The binder covers a mixed surface on a DNA-deoxyinosine glycosylase from Pseudomonadota: a helix bearing both hydrophobic side chains and lysines, and loops that offer nonpolar patches, charges and exposed backbone.

Target sequence: MNSPAFLPDHAADARKRCFDPVVDANTRLLILGSLPGEKSLAHSQYYAHPQNKFWMLLGEVLGVELKSLPYVERLATLLAHGVGLWDVVAQAQRTGSLDSNIRARDDNDLVALAASLPQLQTIAFNGGTAAKLGIKVLGEHAQRYRIVSLPSSSPAYTLAYAQKLQAWLSLRGQQELAAR

Starting minibinder, 67 residues: DARLRRARREARRFAEREARRRGATEPPVLVNRKRNLAIYLLPDETIYLFEFRDGRQVDRERFNLGY

Every structure and outcome here reflects a computer's prediction of the interface, and none comes from an experiment.

At the start, the binder's first helix and following loop gather around target F6. Its strands lie across target L35, V89 and the helix spanning G128 to V137, while its tail hydrogen-bonds to target G128 and S152. Mutations are always in the binder, and each trial builds on the current lead, the best design so far.

In trial 1, modelling of P27->W and L65->Q against the target places the variant level with the starting design. Tryptophan loses proline's contact with target F6, and glutamine only grazes target L35, where leucine rested. The binder shifts and sheds more F6 contacts, but its E45 gains a salt bridge to target R17, which may compensate.

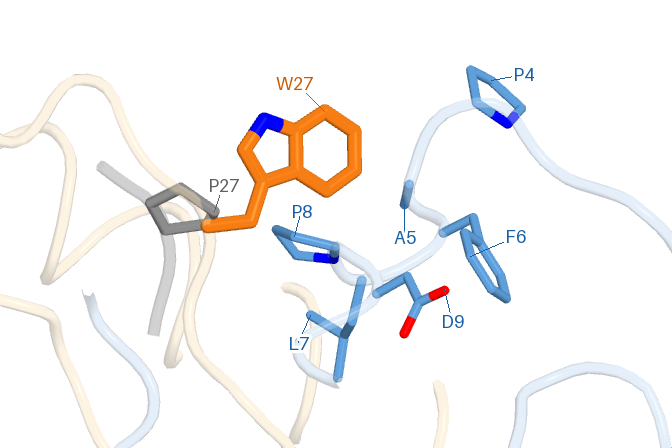
P27->W beside target P4 to D9, including F6, with the old side chain gray, the new one orange and target residues blue. Each close-up shows one of several predicted models, with close polar atoms joined by dashes; a bond that most other predictions lack is treated as absent in the text.

After R20->V and I39->F in trial 2, the binder is predicted to bind as before. Valine gives up arginine's hold on target S3, P4 and F6, while the larger phenylalanine reaches beyond target V89 to L133 and V137. Loss and gain may cancel in the shifted pose, and the starting design stays.

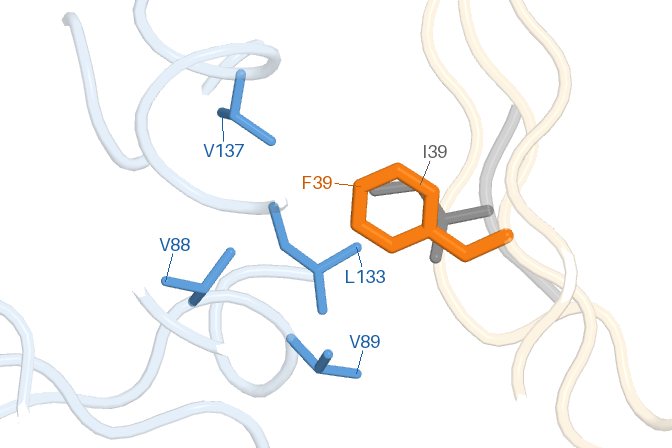
I39->F with target V88, V89, L133 and V137.

The predicted consequence of V29->E, N64->E and Y67->L in trial 3 is greatly strengthened binding. Glutamate 29 forms a salt bridge with target R17, where valine had no lasting contact. Leucine 67 keeps the backbone hydrogen bond to target G128 and adds packing against A156 and Y157. Position 64 retains its backbone bond to target T129. Charge pairing and a snugger tail could both help, though neither is isolated. This becomes the current lead.

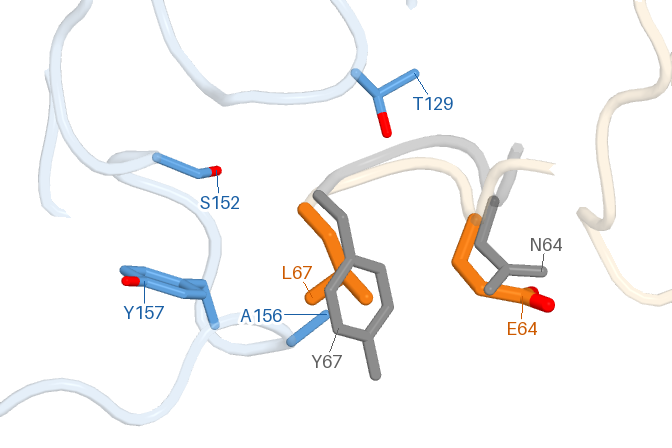
Y67->L and N64->E with target T129, S152, A156 and Y157.

In trial 4, the binder bearing V31->P, N32->P and G66->R is predicted to fall far short of the current lead. Position 31 leaves target V89, position 32 loses its faint contacts, and arginine lacks glycine's backbone bond to target S152. The pose moves, breaking links to target R17, K136 and G128. Proline has no amide hydrogen to donate, so a consecutive pair plausibly distorts the first strand.

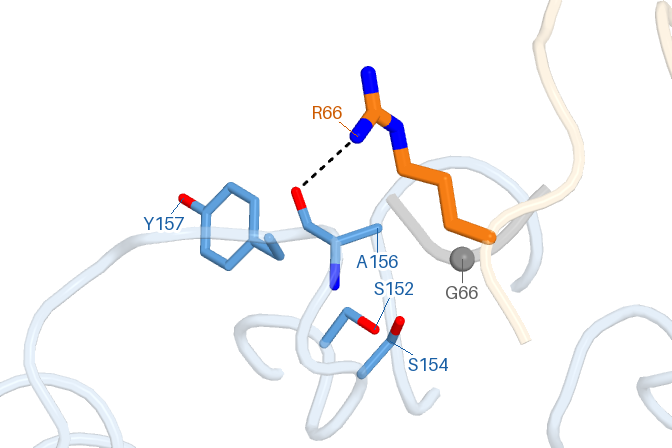
G66->R with target S152, S154, A156 and Y157.

Modelling of A19->F and F63->N in trial 5 places the variant far below the current lead. Alanine sat against target F6, and phenylalanine 63 against target T129, K132 and L133. No reliable pose emerges, so crowding at 19 and lost hydrophobic packing at 63 are only possible explanations.

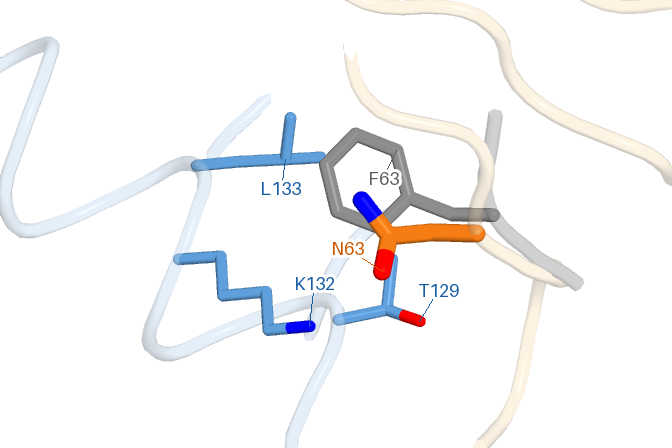
F63->N with target T129, K132 and L133.

After R20->Y and I39->L in trial 6, the binder is expected to bind more loosely. Leucine firms up a marginal contact with target L133, but tyrosine fails to replace arginine against target F6. Valine also lost that contact in trial 2, where the broader packing of binder F39 may have covered the cost.

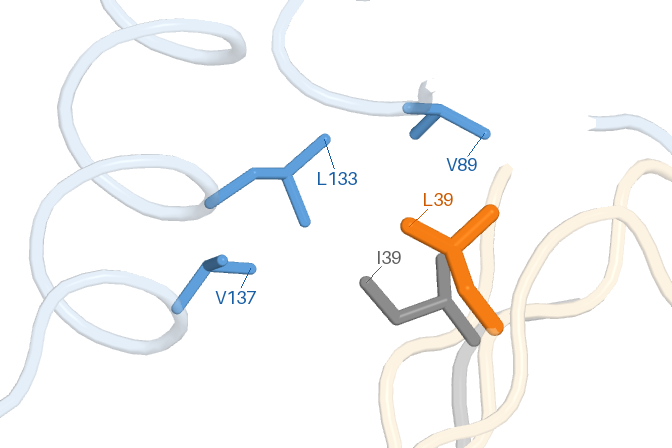
I39->L with target V89, L133 and V137.

For trial 7, the computed consequence of E29->R and L37->R is weakened binding. Position 29 now puts a positive charge beside target R17, turning attraction into likely repulsion. Arginine 37 still meets target V137, but brings charge to a nonpolar contact. The pose shifts, and a new salt bridge from binder K34 to target D109 apparently cannot make up the difference.

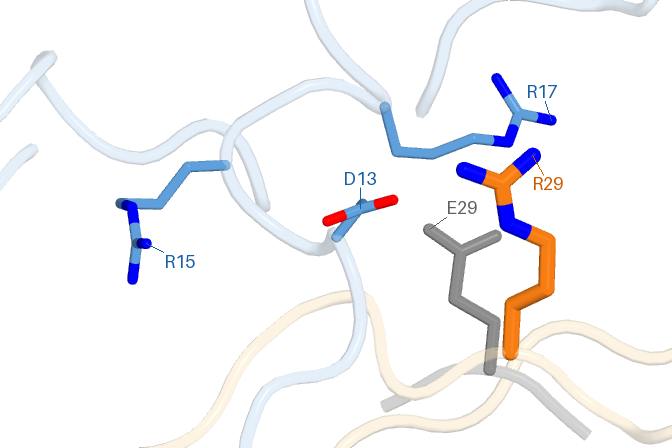
E29->R with target D13, R15 and R17.

The binder bearing E29->D, E45->Y and F63->H in trial 8 underperforms the current lead by a wide predicted margin. The old residues respectively paired with target R17, brushed E38 and lay against T129, K132 and L133. The variant cannot be placed with confidence. As in trial 5, a more polar residue at 63 is a suspect, though it does not come alone.

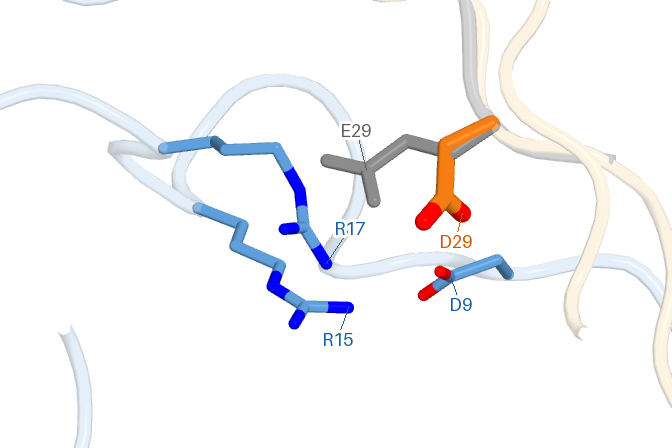
E29->D with target D9, R15 and R17, the variant overlaid on the earlier design's pose.

In trial 9, modelling of V31->I and K34->R puts the variant on a par with the current lead. Isoleucine keeps target V89 and extends to L35, while arginine rests on target N108 as lysine did. Both preserve the side chain's character, and neither is carried forward.

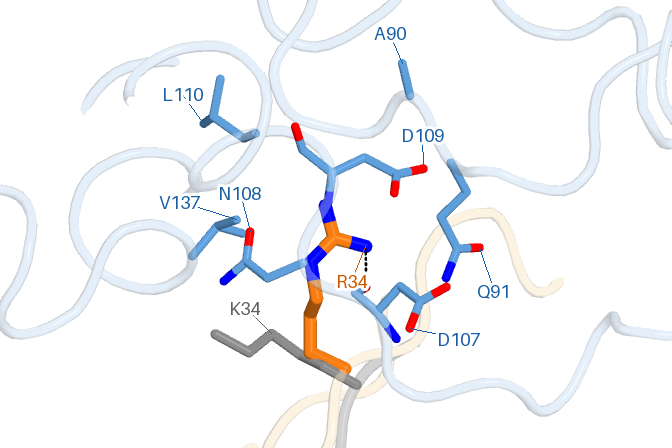
K34->R with target Q91, D107, N108, D109 and V137.

After R33->M and K34->Y in trial 10, the binder is predicted to bind tighter. Where arginine only skimmed the surface, methionine settles on target I102 and A104, and its backbone hydrogen-bonds to that of R105. Tyrosine keeps target N108 and adds V137. Better coverage of nonpolar surface may explain the gain, and both mutations enter the current lead.

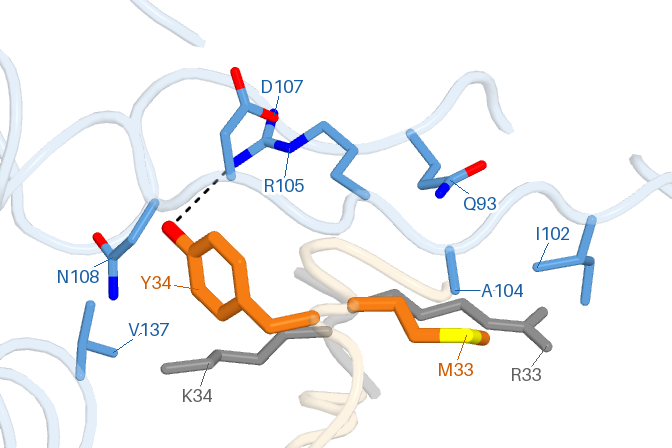
K34->Y and R33->M with target I102, A104, R105, N108 and V137.

The expected consequence of N32->Y and Y34->K in trial 11 is stronger binding. Tyrosine 32 spans target V89 and V137, whereas asparagine reached only V89. The restored lysine lies along target R105 and D107 and hydrogen-bonds to the D107 backbone, despite R105's like charge. The ring at 32 seems to take over the V137 contact, freeing 34 for polar work. This is now the current lead.

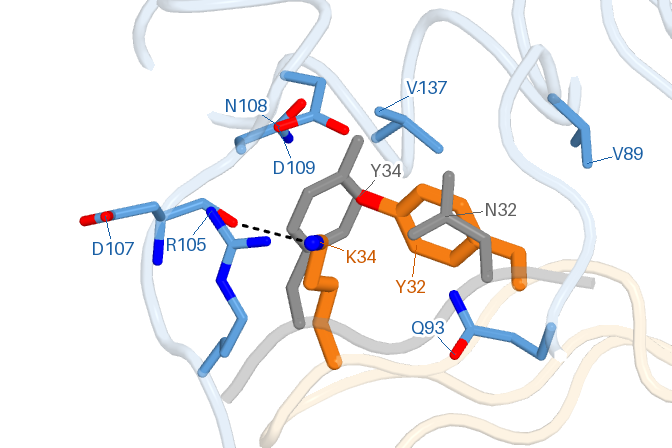
Y34->K and N32->Y with target V89, R105, D107 and V137.

In trial 12, the binder bearing K34->R and L41->P is predicted to do far worse than the current lead. Arginine retains both the bond to target D107 and the like-charge approach to R105. Proline loosens leucine's contact with target L35. These modest changes hardly explain so large a drop, although proline may be disturbing the second strand.

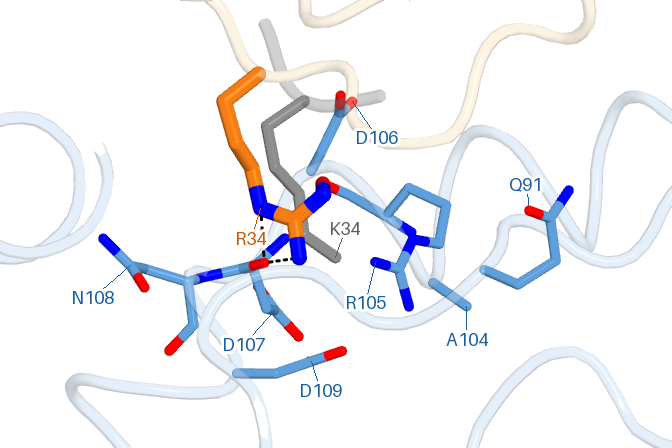
K34->R with target R105, D106, D107 and N108.

Modelling of E29->S and G66->N in trial 13 places the variant level with the current lead, which stays. Serine loses the salt bridge to target R17, while asparagine preserves the backbone bond to target S152. Binder K34 trades target D107 for a salt bridge with D109, and binder L65 gains a backbone bond to target S34, perhaps offsetting the loss.

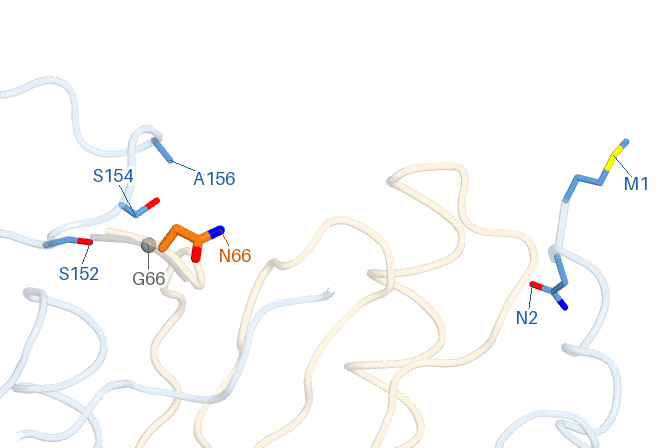
G66->N with target S152, S154 and A156.

After L30->F, M33->Q and L41->P in trial 14, the binder is expected to bind much more loosely. Positions 30 and 33, neither steadily engaged in the current lead, now meet target Q93 and I102 respectively in a shifted pose, and proline still touches target L35. The contacts do not explain the decline, but the recurrence of proline 41 again suggests a strained strand.

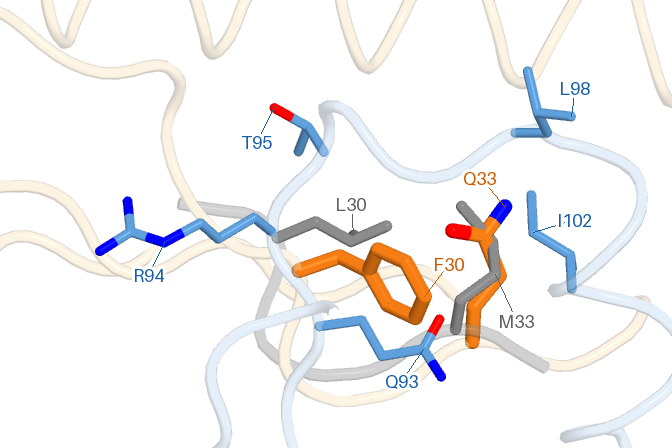
L30->F and M33->Q with target Q93, L98 and I102.

The modelled consequence of E29->Q and L30->S in trial 15 is preserved binding, and the current lead stands. Glutamine lies against target R17 without a salt bridge, and serine grazes target Q91 from a previously idle position. Together with trial 13, this suggests that a negative charge at 29 is dispensable.

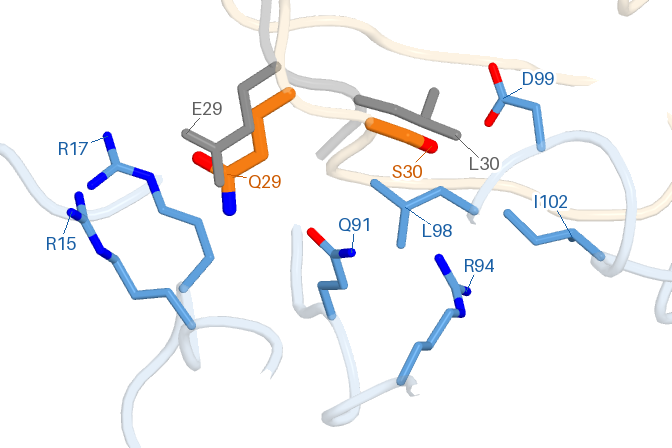
E29->Q and L30->S with target R15, R17 and Q91.

In trial 16, the binder bearing I47->A and L67->H trails far behind the current lead in the prediction. Alanine loses isoleucine's light touch on target L35, T129 and L133. Histidine gives up the backbone bond to target G128 and the packing on A156 and Y157. As the pose shifts, binder G66 also releases target S152. A loosened tail is a plausible cause, though shrinking 47 may contribute.

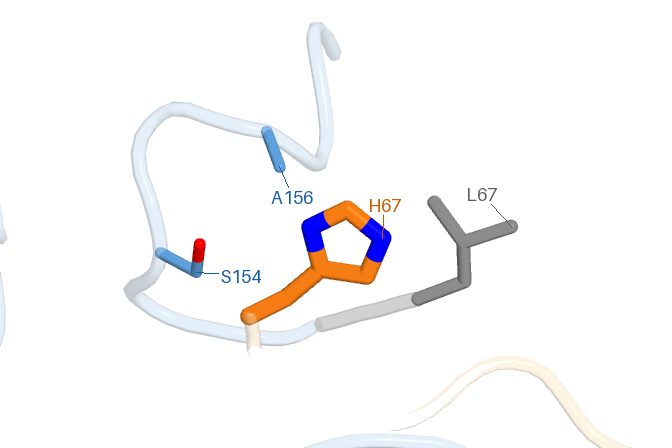
L67->H with target S154 and A156, the old binder overlaid on the new pose.

Modelling of R5->L and F63->L in trial 17 places the variant above the current lead. Leucine 5 just brushes target D99, where arginine had no stable contact. Leucine 63 covers target T129, K132 and L133 as phenylalanine did, so a ring appears unnecessary. Binder I39 now meets target L133, and binder E61 switches its salt bridge from target K136 to K132. The smaller side chain may let the sheet settle better, and both mutations are kept.

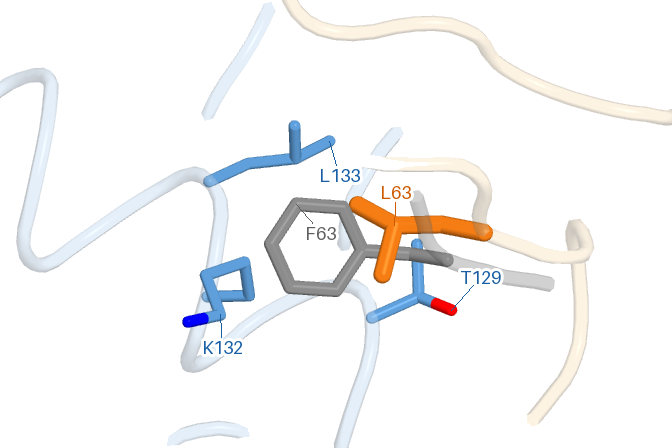
F63->L with target T129, K132 and L133.

The trial 17 design is the best overall, with a confidently modelled interface and far better predicted binding than the start. It carries R5->L, V29->E, N32->Y, R33->M, F63->L, N64->E and Y67->L.

Final sequence: DARLLRARREARRFAEREARRRGATEPPELVYMKRNLAIYLLPDETIYLFEFRDGRQVDRERLELGL

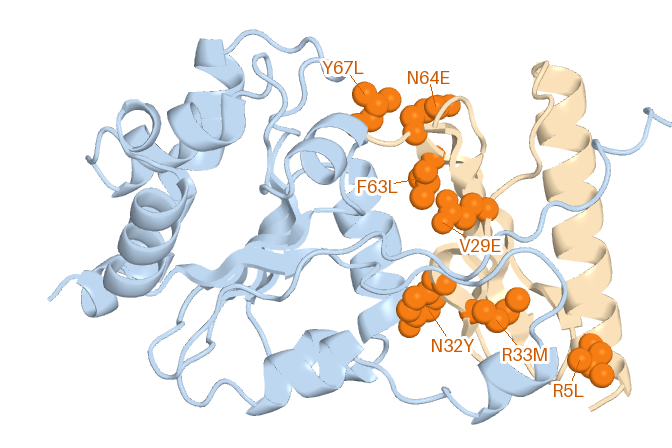
The final complex, with the target pale blue, the binder pale orange and side chains that differ from the start as orange spheres.

Against this target, the predictions favor a hydrophobic sheet edged with acidic residues. Binder L37, I39, L49 and L63 cover the target helix around L133, while binder E51, D59 and E61 pair with its lysines. Binder V31 and Y32 cover target V89, with the aromatic ring also reaching V137. Binder A19, R20, P27 and P28 surround target F6, and binder K34 hydrogen-bonds to the target backbone at R105 and D107. The tail is held by backbone bonds from 64, 66 and 67, with leucine at 67 against target A156 and Y157.

Binder position 29 can be acidic or neutral and polar. Although the evidence comes from combined mutations, the predictions argue against positive charge there, proline in the strands, and polar replacements for the hydrophobic residues at 63 and 67.